User: The target is the putative major fimbrial subunit LpfA from Arsenophonus.

Target sequence: MRNLLMTSFLSIFYLTQFTTHASDGNIKFTGEIIQSSCTFRALTKDQTVSLGTVATNSFKKVHDTASPTVFNIEINNFPNNSQEVFVIFDGVKDEINNELLAIKEGDGYATGVSIGIYNNSERYISLNHKTGVYPINDKIAILKFIAKYVATEDIFLPGKVEANANFTLVYN

Starting minibinder: SFDADDPDEPHYILETVHKDEEGRLMLFTTRDGVQYEYDATDTELGKADYENMSAEELSALIAEVVAELEAEEAAQQ

Predicted starting complex, target first:
């Protein structure tokens, strides 16, 4: 259970029909960038999207992508009257490309790469922006996204990849 | 984190699929806060165009594949 210190300020200023939670869940993105010819399998904890291991030579220029990973979030037990939902992903933005989720920095961590989140049509989902609207059928919504490594620089250092995003569901 | 103790709040299931560098199809599912890992290479999911399937079709296929893989594991014990 999370301590939600800031929620009361938002409700004072405007009437809204949607309820916003500070965070409905957390997703940690993990993986590894390696030098060529090495393969490692990252096995991570609950609620983790693993993008796997890719070699640095998989990226030739800025904006190249690698290791597409599909992730579904199935959400059930919505209230009976709920018909639509959208998601807001929140996390630390990459300093070079602010549409991307920044990875953890430090010794042993990769550089020159970040994580892109895409909707089912492979369009970027910007952090802190609502996704498209998804239907709720019989109190269930299934949301499909794709995560990819995205090159942010021309020079890459191999290492671990770890990033965190929170998601917030907004439903009627 | 999922809160299974609140019957009035939505509950979340996370499923992920990717191919590793060895060409295996790796499937991860989370149940009750625990993540399970499956090698789904020799399953219907391994034959499917899962990147382009609808979310509903993919979720149904994953449930089917998980049931088959778990049944195979139980039969080996």
């Amino acid at each position: 259970m999370r301590n939600l210190l800031m929620t009361s300020f938002l409700s004072i200023f405007y009437l809204t029909q949607f309820t916003t939670h500070a965070s409905d869940g957390n997703i940690k993105f993990t993986g590894e960038i390696i030098q060529s010819s090495c393969t490692f399998r990252a096995l991570t904890k609950d609620q983790t999207v693993s993008l796997g291991t890719v070699a640095t030579n998989s990226f030739k220029k800025v904006h190249d992508t690698a290791s597409p990973t599909v992730f579904n979030i199935e959400i059930n037990n919505f209230p009976n009257n709920s018909q639509e939902v959208f998601v807001i992903f929140d996390g630390v933005k990459d300093e070079i490309n602010n549409e991307l989720l920044a990875i953890k920095e430090g010794d042993g961590y990769a550089t020159g790469v970040s994580i892109g989140i895409y909707n089912n049509s492979e369009r970027y989902i910007s952090l802190n922006h609502k996704t498209g609207v998804y239907p709720i059928n019989d109190k269930i919504a299934i949301l499909k996204f794709i995560a990819k490594y995205v090159a942010t620089e021309d020079i890459f250092l191999p290492g671990k990849v770890e990033a965190n995003a929170n998601f917030t569901l907004v439903y009627n | 984190s999922f809160d299974a103790d609140d019957p009035d709040e939505p509950h979340y299931i996370l499923e992920t699929v990717h191919k590793d560098e060895e060409g295996r199809l790796m499937l991860f599912t989370t149940r009750d806060g625990v993540q399970y890992e499956y090698d789904a290479t020799d399953t219907e999911l391994g034959k499917a165009d899962y990147e382009n399937m609808s979310a509903e079709e993919l979720s149904a296929l994953i449930a089917e594949v998980v049931a088959e893989l778990e049944a195979e594991e139980a039969a080996q014990q």

All structures and binding effects here come from computation, not measurement. In the first trial, what does Leu14 to Ser do in the binder's first strand?

Model: It makes the design far less likely to bind, by the model. Leu14 rests against the target's Gln47, Val49 and Phe71, whereas the serine variant has no reliable placement. A small polar side chain probably cannot cover this largely hydrophobic patch, so leucine stays.

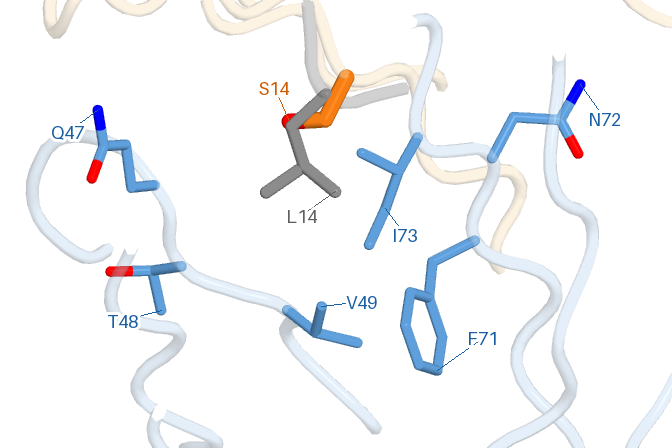
Leu14 to Ser is laid onto the earlier pose near target Gln47, Val49 and Phe71, with the old side chain gray, the new one orange and target residues blue. Each close-up shows one of several predicted models, with close polar atoms joined by dashes; the text goes by what most predictions agree on, which may be fewer bonds.

User: What about Arg24 to Asp, in the second strand?

Model: The predicted effect is strongly negative. Binder Arg24 lies near the target's Arg41, so reversing its charge might seem helpful, yet the model can no longer settle on a bound arrangement. The contacts do not explain this, and arginine is kept.

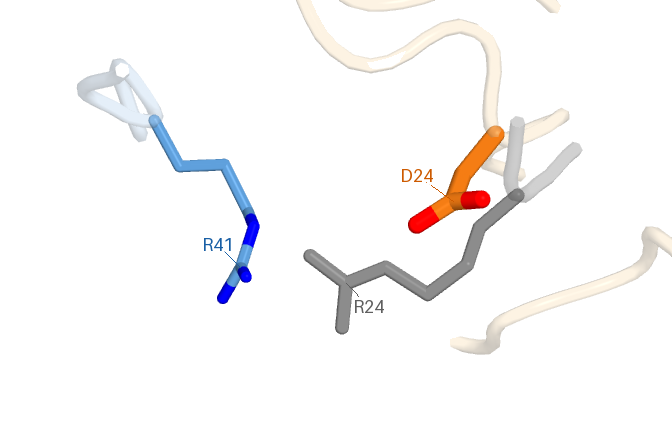
Arg24 to Asp is overlaid on the earlier pose beside target Arg41.

User: How does Thr30 to Gly fare in that same strand?

Model: This variant is expected to be a much weaker binder. Thr30 only grazes the target's Gln47, but with glycine the docking becomes uncertain. Threonine suits beta strands and glycine makes them more flexible, so the cost may lie in the binder's own fold.

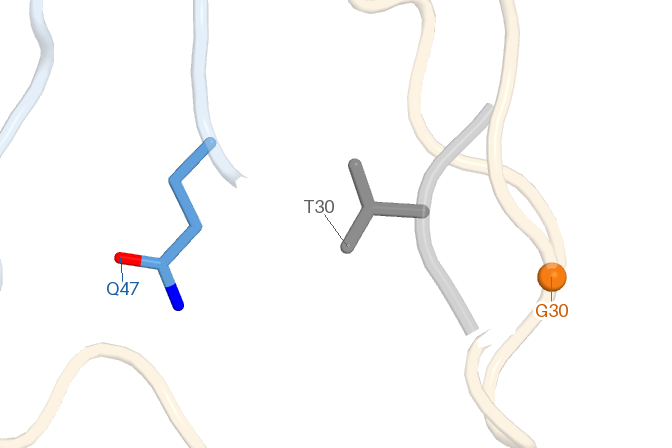
Thr30 to Gly is shown on the earlier pose with target Gln47.

User: Back in the first strand, what comes of Leu14 to Glu?

Model: It is computed to be highly unfavorable. Leucine's packing against target Gln47, Val49 and Phe71 gives way to a complex the model cannot place with confidence. Burying a charge there is probably costly, and together with the serine result this suggests a need for a nonpolar side chain.

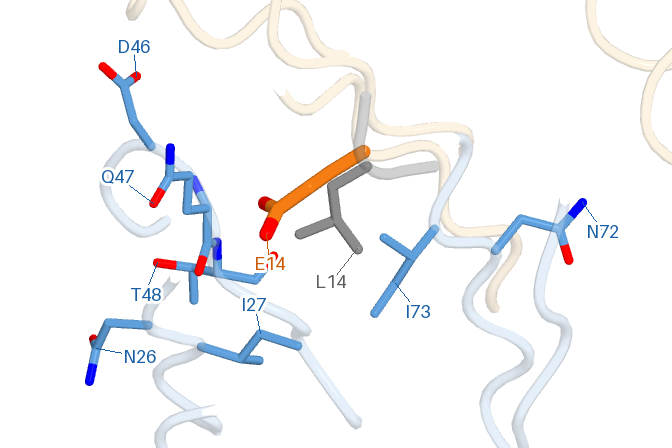
Leu14 to Glu is superimposed on the earlier pose near target Asp46, Gln47 and Ile73.

User: And Tyr12 to Asn, along that strand?

Model: By the model, binding becomes far less likely. Tyr12 lies against the target's Asp24, Ile75, Phe167 and Leu169, and no dependable binding mode emerges with asparagine. Losing a large ring from a mostly hydrophobic surface is a plausible cause. The starting sequence remains the working design.

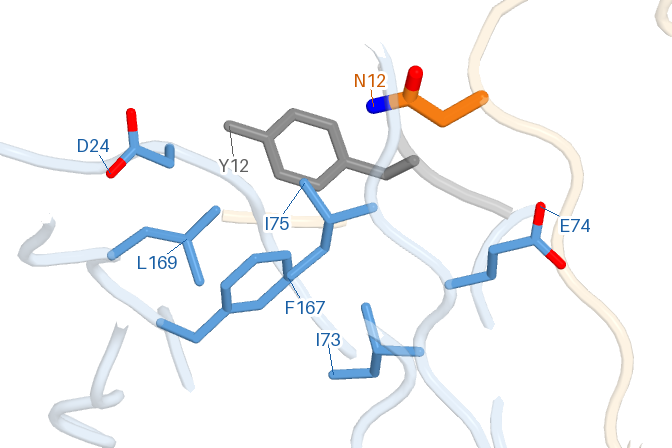
Tyr12 to Asn is laid onto the earlier pose among target Asp24, Ile75, Phe167 and Leu169.

User: What happens with Glu51 to Leu, in a binder loop?

Model: The predicted effect is positive. Glu51 sits against target Pro68 and Val70, close to the like charge of target Glu122. Leucine contacts the target's Pro68 and Ile146 and keeps the backbone hydrogen bond to its Lys144. Elsewhere, binder Tyr12 gains a hydrogen bond to target Gln47. Less repulsion and better nonpolar packing probably both help, and Leu51 enters the working design.

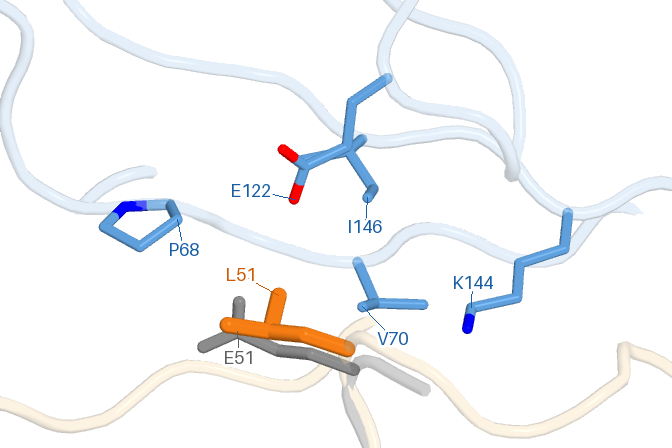
Glu51 to Leu appears with target Pro68, Val70, Glu122, Lys144 and Ile146.

User: What does His18 to Arg do in the first strand?

Model: The result is expected to be a stronger binder. His18 hydrogen-bonds to the backbone of target Ser50 and touches the target's Leu51, Gly52 and Thr69. Arginine retains all but the Gly52 contact and adds a hydrogen bond to the Ser50 side chain. Its reach and multiple donor groups may account for the gain. Arg18 is carried forward.

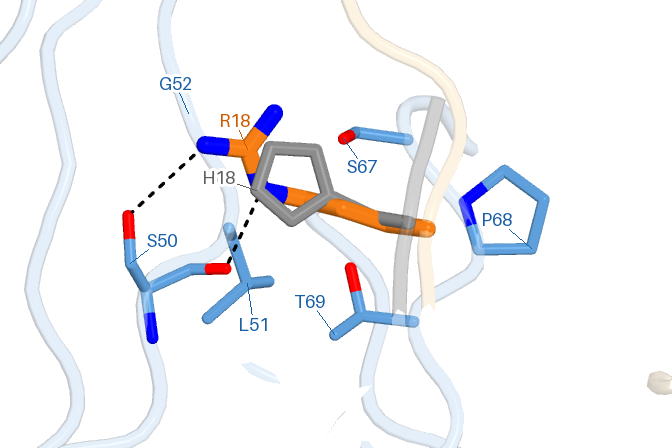
His18 to Arg is drawn beside target Ser50, Leu51, Gly52 and Thr69.

User: How about the mutation Tyr12 to Arg?

Model: That is computed to be unfavorable. In the working design, Tyr12 leans on target Ile75 and Phe167. Arginine gives up that packing and makes a backbone hydrogen bond with target Glu74 as the binder shifts. Binder Gln35 gains contact with target Thr44, and binder Glu37 forms a salt bridge with target Arg41. However, binder His11 loses its backbone pairing with target Asn76, and Arg18 its bond to the target's Ser50 side chain. A charge seems poorly suited to this hydrophobic spot, so the mutation is dropped.

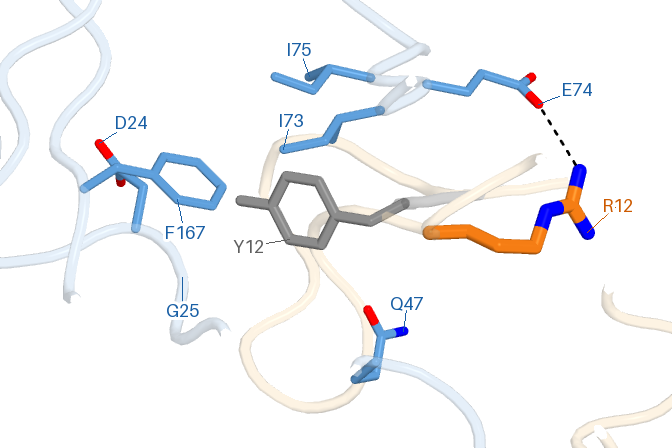
Tyr12 to Arg is shown with target Glu74, Ile75 and Phe167.

User: What follows from Glu37 to Lys, in the third strand?

Model: Predicted binding is essentially unchanged. Glu37 has no consistent partner on the target in the working design, and lysine merely brushes target Leu43. The position appears too peripheral for its charge to matter much, and glutamate stays.

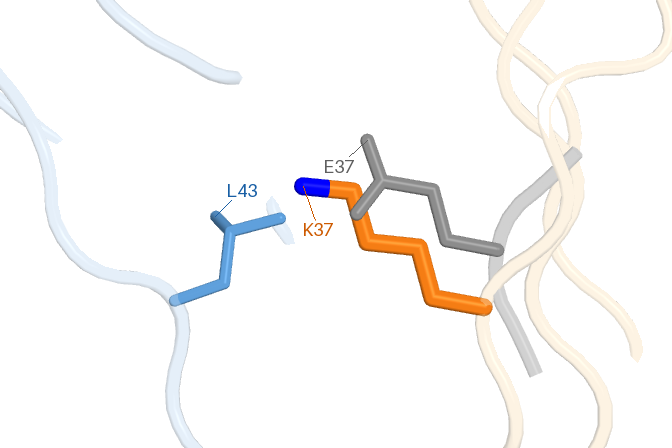
Glu37 to Lys is pictured next to target Leu43.

User: And Glu21 to Val, in the loop after the first strand?

Model: The model makes this variant much less likely to bind. Glu21 makes only glancing contact with target Thr53, yet the valine variant cannot be docked convincingly. The contacts offer no explanation, though a beta-branched, nonpolar residue may suit this loop poorly. Valine is not adopted.

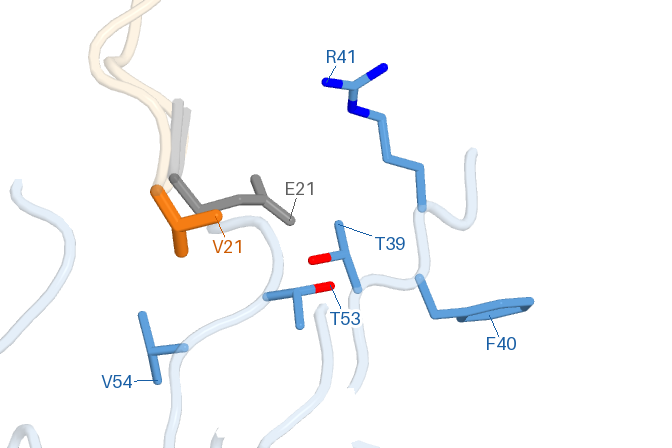
Glu21 to Val is overlaid on the earlier pose near target Thr39, Thr53 and Val54.

User: What does Tyr12 to Asn do now that the binder carries Leu51 and Arg18?

Model: Its predicted effect is again negative, though less severe. This time the complex holds: asparagine hydrogen-bonds to target Gln47 and touches Ile73 and Ile75, but lacks tyrosine's contact with target Phe167. Binder Ala55 also gains a backbone hydrogen bond to target Asn72 while losing its packing against target Lys144. The two retained mutations may cushion the loss of hydrophobic contact, but the working design keeps tyrosine.

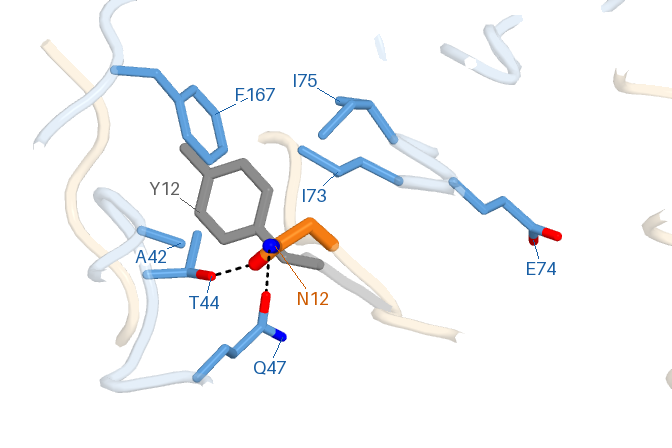
Tyr12 to Asn appears among target Gln47, Ile73, Ile75 and Phe167.

User: How does the binder's Leu51 to Val turn out?

Model: A weaker binder is expected. Valine preserves the backbone hydrogen bond to target Lys144, but meets the target's Val70 in place of Pro68 and Ile146. Both side chains are uncharged and hydrophobic, so leucine's extra reach probably matters. Leucine is retained.

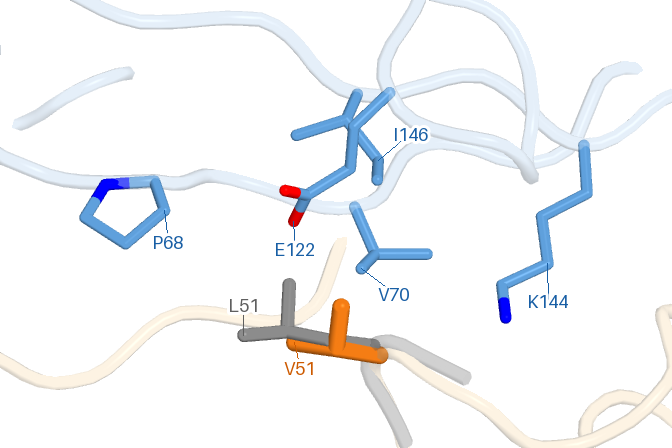
Leu51 to Val is drawn with target Pro68, Val70, Lys144 and Ile146.

User: What is the effect of Tyr12 to Ile?

Model: It is computed to be favorable. Isoleucine nestles against target Ile75 and Phe167, just as tyrosine does, so the contacts alone do not explain the gain. It may supply the hydrophobic surface that asparagine and arginine lack, while its compact, beta-branched shape suits the strand. Ile12 joins the working design.

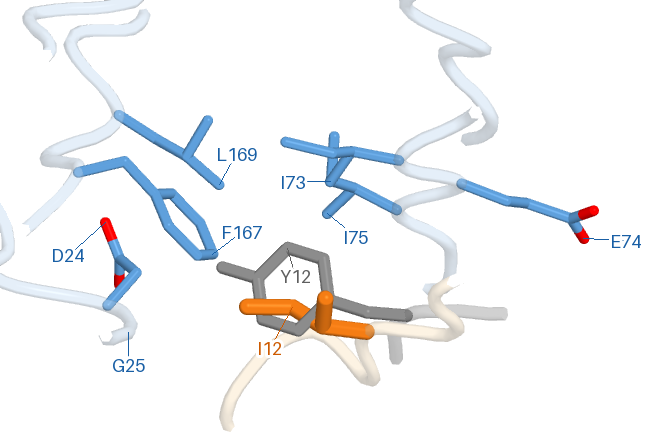
Tyr12 to Ile is shown beside target Ile75, Phe167 and Leu169.

User: What about Ala55 to Trp, in the binder's helix?

Model: The predicted effect is large and negative. Ala55 fits against target Ile142 and Lys144. Tryptophan keeps both and reaches target Pro135, and binder Leu14 picks up target Thr48, but binder Ser59 loses its hydrogen bond to target Glu74. The bulky ring may disturb how the helix sits despite the added contacts, so alanine stays.

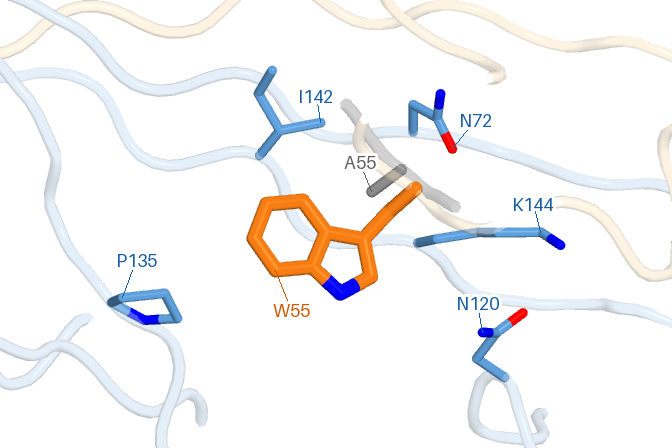
Ala55 to Trp is pictured with target Pro135, Ile142 and Lys144.

User: And Glu21 to Ser, back in the loop?

Model: By the model, the design is about as likely to bind as before. Glu21 skims the target's Ser37, Thr39, Thr53 and Val54, while serine only skims Thr53. The charge seems dispensable, which suggests that valine's penalty comes from its shape or nonpolar character. The working design keeps glutamate.

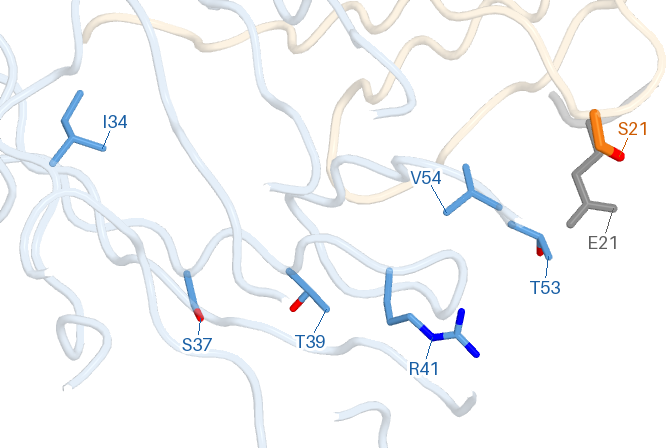
Glu21 to Ser appears near target Ser37, Thr39, Thr53 and Val54.

User: Which design is best overall, and what does this target want from a binder?

Model: The best combines Tyr12 to Ile, His18 to Arg and Glu51 to Leu. It is expected to be a much stronger binder than the start, and its interface is modelled with confidence.

Final sequence: SFDADDPDEPHIILETVRKDEEGRLMLFTTRDGVQYEYDATDTELGKADYLNMSAEELSALIAEVVAELEAEEAAQQ

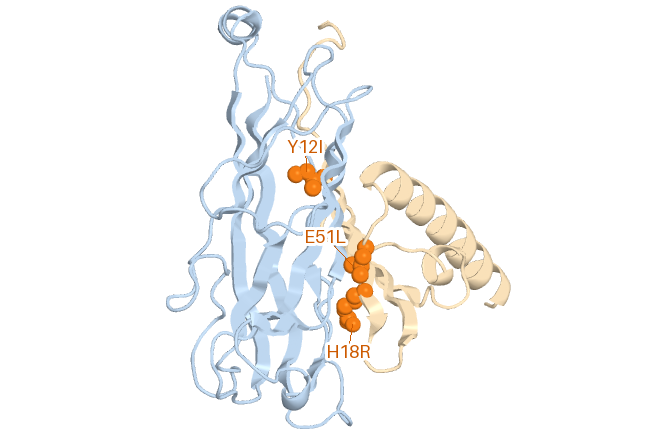
The whole final complex shows the target in pale blue and the binder in pale orange, with side chains that differ from the start as orange spheres.

The predictions favor a first strand whose His11, Ile13, Glu15 and Val17 pair, backbone to backbone, with target Asn76, Glu74, Asn72 and Val70. That strand does best with hydrophobic side chains at two positions: isoleucine at 12 against target Ile75 and Phe167, and leucine at 14 against target Val49 and Phe71. At binder position 18, arginine provides a long hydrogen-bond donor for target Ser50.

A second patch centers on target Lys144, which the backbone of binder Tyr50, Leu51 and Met53 engages. Here the model prefers leucine at 51, long enough to reach target Pro68 and Ile146, and a small residue at 55, with binder Ser59 bonded to target Glu74.

The predictions argue against small polar or charged residues at binder positions 12 and 14, valine at 51 and tryptophan at 55. They also disfavor valine at 21, aspartate at 24 and glycine at 30, even though those positions make little contact with the target.